The target is 50S ribosomal protein L7Ae from Candidatus Lokiarchaeota.

Target sequence: MSYVDYDVPDALKNKVLDFVKNTVKKNGRIKKGMNECTKSIERSKAKLVVIASDISPAEIVMHLPPIAQEKKIPYVFVNTKAELGKAAEIHTPCSALAILEFDKSIEADFKEILKQTSNLRK

Starting nanobody, numbered sequentially along the chain: QVQLQESGGGLVQAGGSLRLSCAASGGTSSPSLMGWFRQAPGKEREFVAASYRNSVSRYYADSVRGRFTISRDNAKNTVYLEMNSLKPEDTAVYYCAAARRAVYGLLRPEEYDFWGQGTQVTVSS

Modelled complex:
Amino acid sequence: MSYVDYDVPDALKNKVLDFVKNTVKKNGRIKKGMNECTKSIERSKAKLVVIASDISPAEIVMHLPPIAQEKKIPYVFVNTKAELGKAAEIHTPCSALAILEFDKSIEADFKEILKQTSNLRK
Amino acid sequence: QVQLQESGGGLVQAGGSLRLSCAASGGTSSPSLMGWFRQAPGKEREFVAASYRNSVSRYYADSVRGRFTISRDNAKNTVYLEMNSLKPEDTAVYYCAAARRAVYGLLRPEEYDFWGQGTQVTVSS
């Protein structure tokens, strides 16, 4: 059973990974892992949720898209938990993360990601 | 306390269709997650389909995908299961289930807070 509810072009996946890296480098705030991501969504603190597409069993993260939709929080998929962990500068795979705060210098990148994800989820 | 009431079960020939309904009442707010499980004689209760409040996401067991459709009317706090191309293997008691909050493991019965009494669906060959 798949939790990936829309297709994300590779170019957008790369933009998302770069945005995660830049958020970390510019002292932004990210909550890593399924539990922290869930809390951030429920509390309406998350500005963007990033989910790896290779999670098994899928039930670990399959609630994330619908609860993000309920809170009107953008979410997007990348290929693997390994690459997401690397982008977040941790030494372990990351199933999902929430971006809570980021430096104003990358706000344009954030808005472009939101625009493209919004167009794809139709 | 949320009360769930199923309706729409019955006897149908293979290839036929049924529509199940489940109305939720008695709570202060609509449940975040509503769905359907089924239990055939001598088997464990298994996931069929689920829908979240205010979400377009729909989840289906592989055995029913393409044949069953879950839908939800938030104004009535009612979830529906439209069952098409029914097979004898679909014969079971169908249970409506709901959870107040988002839960991990939506496929697992133990993650649901509220359950209906069940409605029998029998598909004859």

All structures and binding outcomes here are computational predictions, and none has been measured.

p.Asn54Ser + p.Tyr104Arg + p.Asp113Ser in the binder is expected to lower affinity relative to the starting design. Originally, Asn54 in CDR2 rests against target Glu70, Tyr104 in CDR3 lies against target Met34 and His63, and Asp113 has no stable partner. Replacing an aromatic ring with a charge beside methionine may be costly, but the variant cannot be placed reliably, so the cause is uncertain. The starting design remains the current lead.

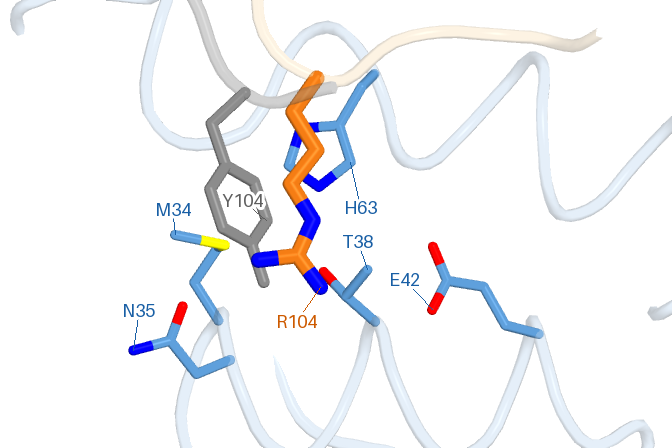
Position 104 for p.Tyr104Arg, near target Met34 and His63, with the old side chain gray, the new one orange and target residues blue. Dashes in these pictures mark polar contacts in a single prediction; the text goes by what most predictions agree on, which may be fewer bonds.

Introduced into the binder, p.Ala99Pro improves predicted affinity and becomes the current lead. Neither residue at this CDR3 position holds a steady contact with the target. Nearby, binder Val103 takes over from Ala102 against target Ile67, while binder Arg53 loses its salt bridge to target Glu70 and binder Tyr104 leaves target Met34. These shifts do not explain the gain. Proline may help indirectly by restricting the loop backbone.

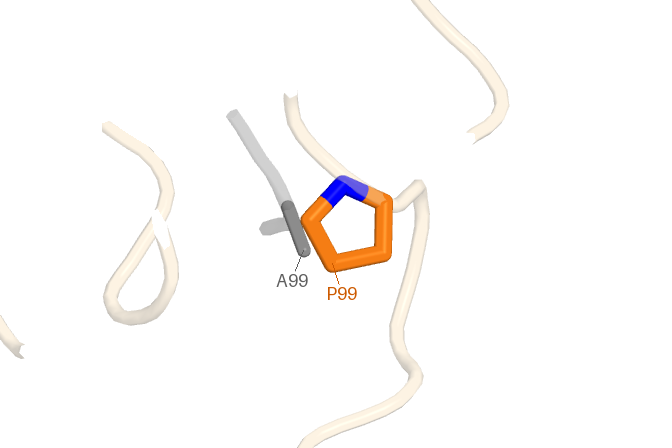
Position 99 for p.Ala99Pro, with no target residue close enough to be drawn.

If p.Ser57Phe + p.Gly105Phe is introduced, the computed verdict for binding is improvement, and both substitutions are carried forward. In CDR2, Ser57 touches target Pro66 and hydrogen-bonds to Gln69. Phe57 gives up that bond but spreads across target Asp5, Pro65, Pro66, Gln69 and Tyr75. In CDR3, Phe105 reaches target Met34 and Glu59, where glycine had no lasting contact. Both rings probably bury additional surface, and proline rings make good partners for aromatics, but the two contributions cannot be separated.

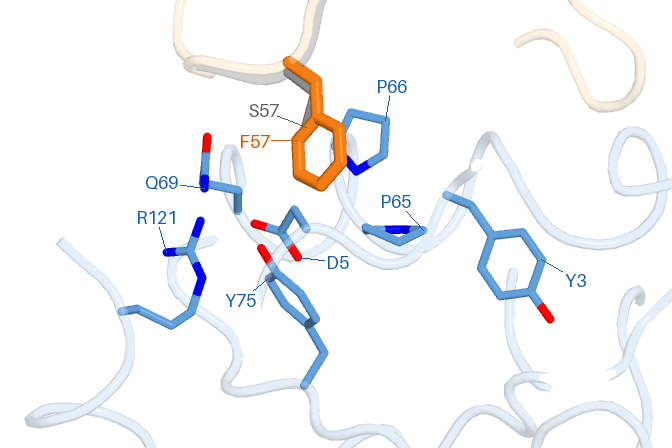
Position 57 for p.Ser57Phe, with target Asp5, Pro65, Pro66, Gln69 and Tyr75.

With p.Tyr52Leu + p.Ser55Val in place, the binder is predicted to bind far worse than the current lead. In the lead's CDR2, Tyr52 lies against target Pro66 and Glu70, while Ser55 touches Pro66 and hydrogen-bonds to Gln69. The substitutions remove a flat ring and a hydrogen-bonding side chain from this target helix. Either loss could matter, and no dependable arrangement of the complex emerges.

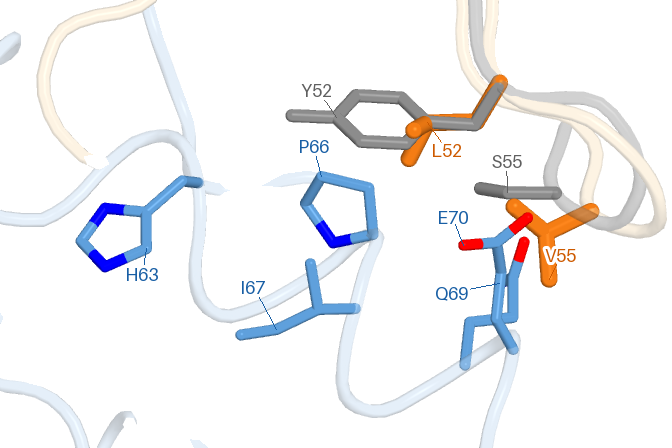
Positions 52 and 55 for p.Tyr52Leu + p.Ser55Val, overlaid on the earlier design's pose, with target Pro66, Gln69 and Glu70.

p.Val103Arg + p.Tyr104Pro + p.Glu111Ala in CDR3 is expected to raise affinity, and all three enter the current lead. Tyr104 lies against target Met34, Asn35 and Thr38, with a backbone hydrogen bond to His63. The compact Pro104 instead nestles among target Met34, Ile60 and His63. Position 103 only grazes target His63 before and after, and position 111 has no stable contact. Binder Ala102 gains a backbone hydrogen bond to target Glu42, and binder Phe105 pairs its backbone with that of target Glu59. The loop seems better seated, though no single substitution can take the credit.

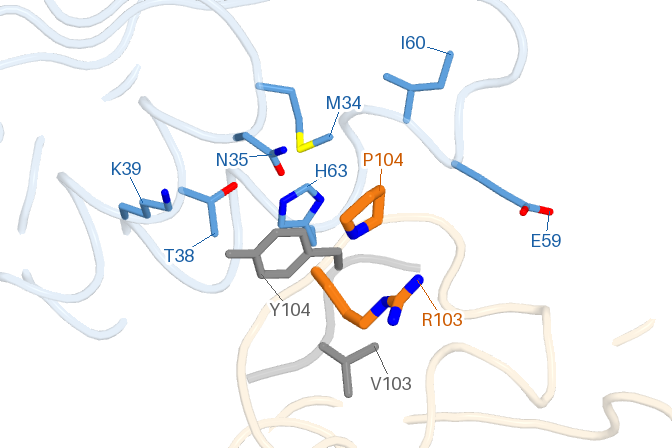
Positions 103 and 104 for p.Val103Arg + p.Tyr104Pro, with target Met34, Asn35, Thr38, Ile60 and His63.

Introduced into the binder, p.Tyr52His + p.Arg53Asn severely compromises predicted affinity and is set aside. His52 still meets target Pro66, but Asn53 cannot replace the salt bridge that Arg53 now makes with target Glu70. The hydrogen bonds from binder Ser32 to target Glu70 and from binder Asn54 to target Gln69 also disappear. Loss of this polar network may add to any cost of the smaller, more polar ring.

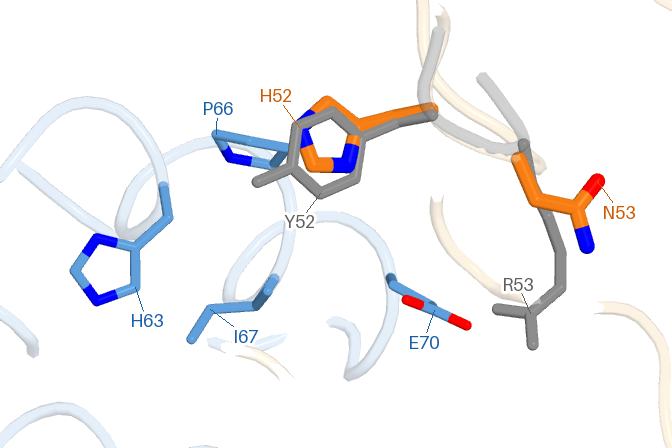
Positions 52 and 53 for p.Tyr52His + p.Arg53Asn, with target His63, Pro66, Ile67 and Glu70.

If p.Tyr52Gln + p.Leu106Ala is introduced, the predicted result is severe impairment. In the current lead, Tyr52 covers target Pro66, and Leu106 in CDR3 covers target Met62 and His63. Flexible, polar glutamine and small alanine would offer less nonpolar surface at both sites, although the variant's placement is too uncertain to confirm this.

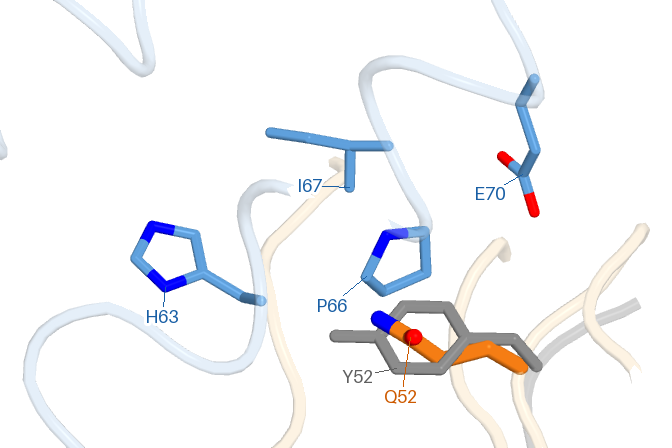
Position 52 for p.Tyr52Gln, overlaid on the earlier design's pose, with target His63, Pro66, Ile67 and Glu70.

With p.Tyr52Ser + p.Leu107Glu in place, modelled binding is much poorer than that of the current lead. Serine removes the ring facing target Pro66, and glutamate puts a negative charge where CDR3 residue Leu107 touches target Glu59. Lost packing and charge repulsion are both plausible causes, but there is no trustworthy complex in which to examine them.

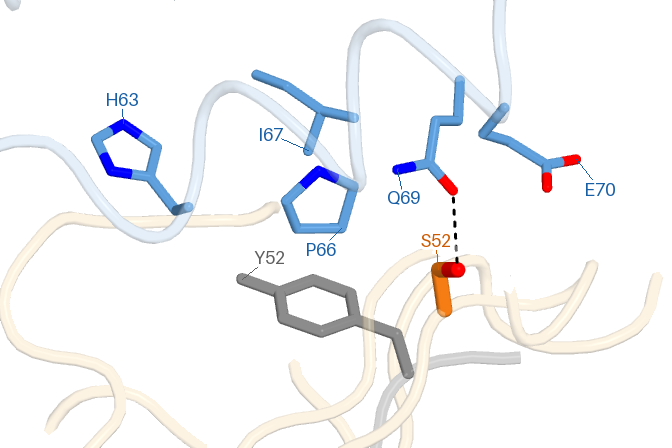
Position 52 for p.Tyr52Ser, with target His63, Pro66, Ile67, Gln69 and Glu70.

p.Ser32Gly + p.Tyr52Met + p.Phe57Leu is expected to lower affinity sharply, and the current lead stands. Glycine removes CDR1's hydrogen bond to target Glu70, and the binder shifts on the target. Met52 now touches target Pro65, Pro66 and Gln69, while Leu57 keeps Pro65 but trades Pro66 and Gln69 for Tyr3 and Asp5. Binder Arg53 loses its salt bridge, and binder Ala102 its bond to target Glu42. The new contacts apparently do not compensate for the original fit.

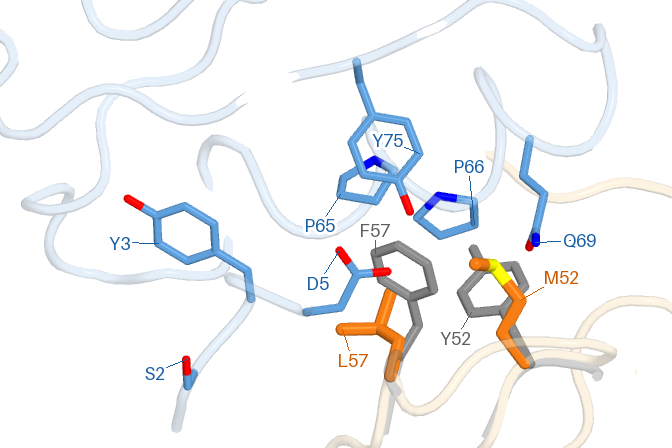
Positions 52 and 57 for p.Tyr52Met + p.Phe57Leu, with the old binder overlaid on the new pose, near target Tyr3, Asp5, Pro65, Pro66 and Gln69.

Introduced into the binder, p.Ser32Tyr + p.Ala102Val + p.Phe105Met gives a greatly reduced predicted affinity and is not kept. Tyr32 exchanges the hydrogen bond to target Glu70 for contact with Ile67. Val102 adds target Thr38 and His63 as neighbors but loses the backbone bond to Glu42. Met105 keeps its backbone pairing with target Glu59 but no longer reaches Ile60. Binder Pro104 also leaves target Ile60, and binder Leu106 leaves target Met62, suggesting that added bulk may unseat CDR3.

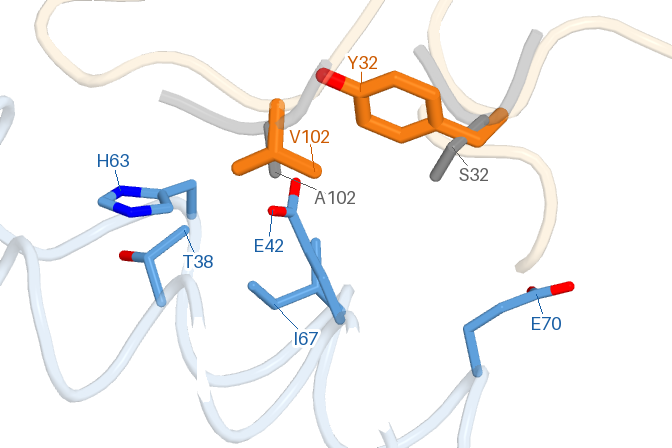
Positions 32 and 102 for p.Ser32Tyr + p.Ala102Val, with target Thr38, Glu42, His63, Ile67 and Glu70.

If p.Asn54Gln + p.Phe57Val is introduced, the computed verdict is a large impairment relative to the current lead. Gln54 swaps a hydrogen bond to target Gln69 for a backbone bond to Glu70, and binder Arg53 loses its salt bridge there. Val57 retains only target Pro66 from the patch that phenylalanine covers. Binder Ser55 picks up target Pro66 and Gln69, apparently without making up the difference.

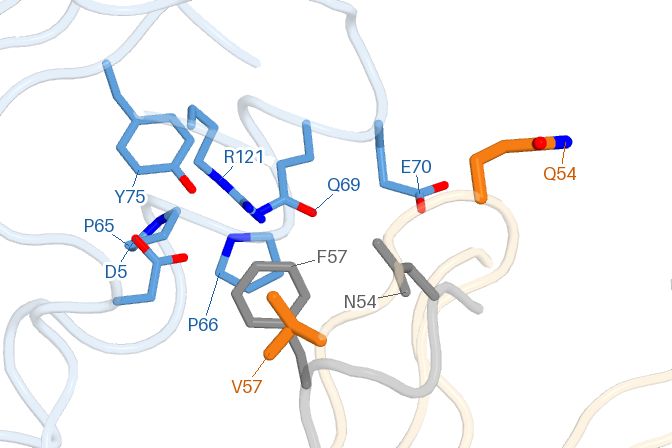
Positions 54 and 57 for p.Asn54Gln + p.Phe57Val, with target Pro65, Pro66, Gln69 and Glu70.

With p.Ser32Met + p.Tyr52Phe in place, the binder is predicted to bind worse, so the current lead is retained. Phe52 preserves the contact with target Pro66, while Met32 touches target Ile67 instead of hydrogen-bonding to Glu70. The decline is milder than with the preceding replacements of Tyr52, consistent with a preference for a six-membered aromatic ring. Its cause could lie with either lost hydroxyl group, among other effects.

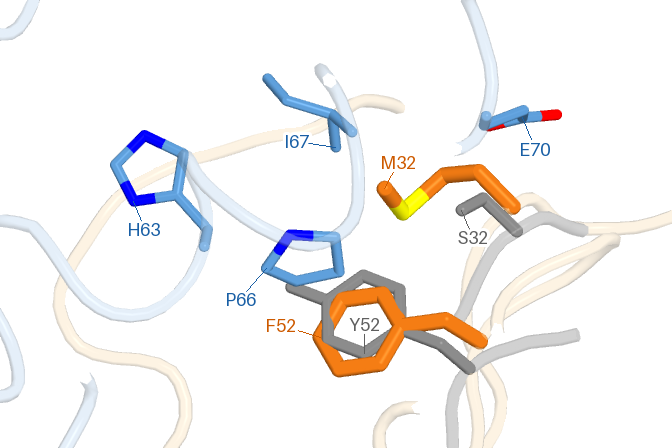
Positions 32 and 52 for p.Ser32Met + p.Tyr52Phe, with target His63, Pro66, Ile67 and Glu70.

p.Ser55Pro + p.Leu106Pro is expected to raise affinity, and this variant becomes the current lead. Position 55 has no steady target contact before or after. Pro106 keeps target Met62 but releases His63, which binder Tyr52 now touches. Binder Arg53 and Asn54 gain packing against target Glu70 and Gln69, respectively. Binder Phe57 leaves target Gln69, however, and binder Leu107 and Arg108 lose their contacts with target Glu59, including a salt bridge. With such mixed changes, stiffening of one or both loops is a possible explanation.

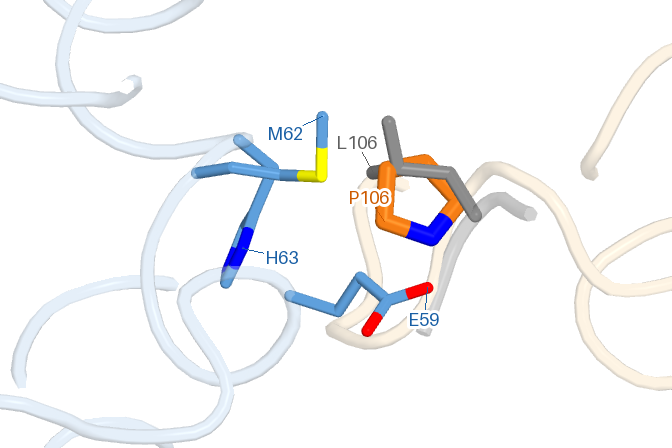
Position 106 for p.Leu106Pro, with target Glu59, Met62 and His63.

Introduced into the binder, p.Tyr52Ile + p.Tyr59Arg + p.Pro104Leu leaves predicted affinity far below that of the current lead. The substitutions remove the Tyr52 ring from target His63 and Pro66, put a charge where CDR2 residue Tyr59 meets target Met62, and loosen the backbone beside target Met34 and Ile60. Three packing sites change at once, and no reliable binding orientation is found.

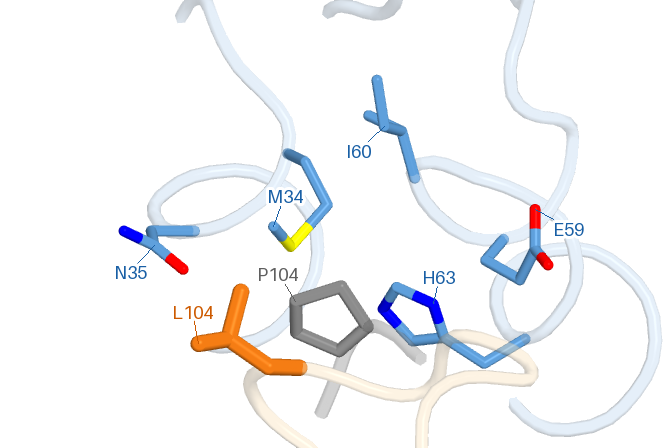
Position 104 for p.Pro104Leu, with target Met34, Ile60 and His63.

If p.Phe57Ala + p.Arg103Thr + p.Pro104Ala is introduced, the predicted outcome is severe impairment, and the current lead is unchanged. Alanine offers little to replace Phe57 on target Pro65 and Pro66, or Pro104 among target Met34, Ile60 and His63. Since Arg103 only brushes target His63, the lost rings are the likelier causes, though the variant's position on the target is unresolved.

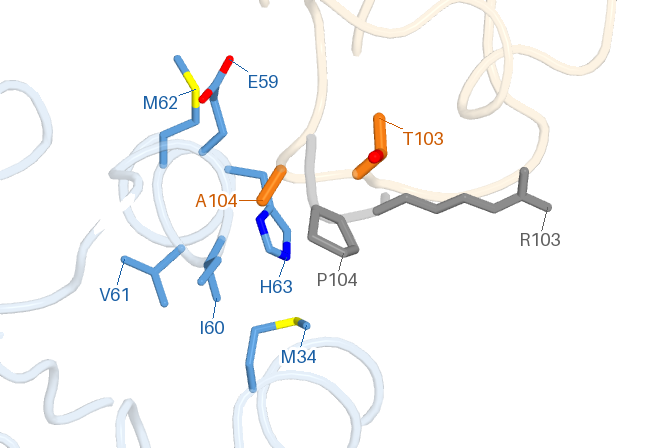
Positions 103 and 104 for p.Arg103Thr + p.Pro104Ala, overlaid on the earlier design's pose, with target Met34, Ile60 and His63.

With p.Leu107Ile alone, modelled binding is weaker than that of the current lead. Leu107 rests on target Met62, whereas Ile107 touches target Met1 and Glu59, and binder Phe105 loses target Pro57. The two isomers are similarly hydrophobic, so shape probably matters: branching next to the backbone seems to suit this site less well.

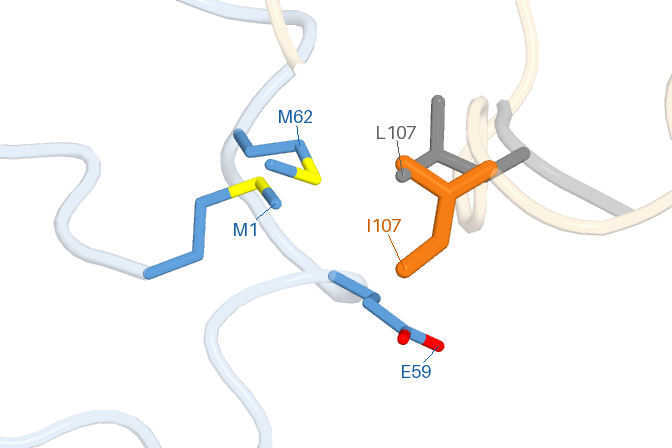
Position 107 for p.Leu107Ile, with target Met1, Glu59 and Met62.

p.Phe57Lys is expected to lower affinity greatly and is not adopted. Lysine forms a salt bridge with target Asp5 and still touches Pro66, but loses Pro65. This single substitution suggests that an exposed ion pair is a poor exchange for an aromatic face over two prolines.

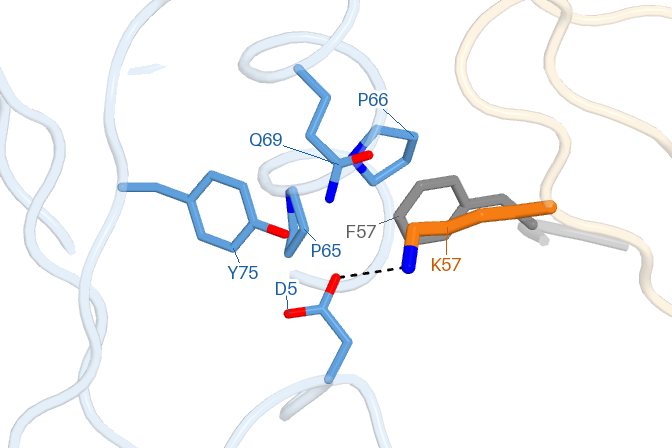
Position 57 for p.Phe57Lys, with target Asp5, Pro65, Pro66, Gln69 and Tyr75.

The best design overall carries p.Ser55Pro + p.Ser57Phe + p.Ala99Pro + p.Val103Arg + p.Tyr104Pro + p.Gly105Phe + p.Leu106Pro + p.Glu111Ala. It is predicted to bind far better than the starting nanobody, with a confidently modelled interface.

Final sequence: QVQLQESGGGLVQAGGSLRLSCAASGGTSSPSLMGWFRQAPGKEREFVAASYRNPVFRYYADSVRGRFTISRDNAKNTVYLEMNSLKPEDTAVYYCAAPRRARPFPLRPEAYDFWGQGTQVTVSS

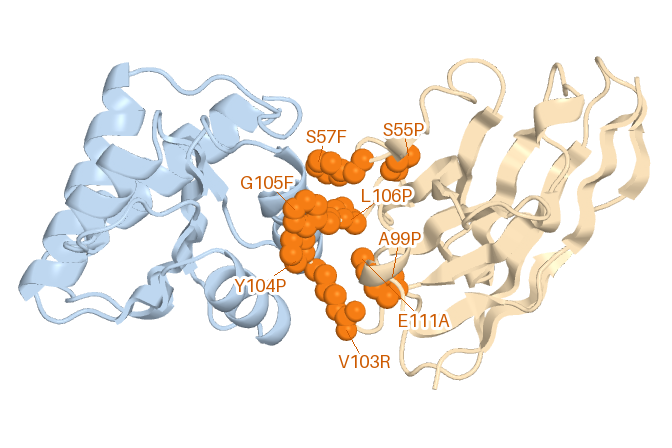
The whole final complex, with the target pale blue, the binder pale orange and side chains that differ from the start as orange spheres.

The predictions favor a binder that covers the target's helical surface from Glu59 to Glu70 with rings and secures its edges with polar bonds. In CDR2, they favor Tyr52 on target His63 and Pro66, Phe57 on target Pro65 and Pro66, and Tyr59 on target Met62. At the edge, small polar Ser32 and positive Arg53 engage target Glu70, while Asn54 bonds to target Gln69.

In CDR3, they favor compact, constrained residues: Ala102 with its backbone bonded to target Glu42, Pro104 among target Met34, Ile60 and His63, and Pro106 beside Leu107 on target Met62. Phe105 covers target Pro57, Glu59 and Ile60 while pairing with the Glu59 backbone. Proline is also favored at binder position 99, away from direct contact.

The predictions argue most directly against lysine at binder position 57 and isoleucine at 107. They also disfavor replacing Tyr52, shrinking Phe57 or giving up the bonds to target Glu70, although that evidence comes from combined substitutions.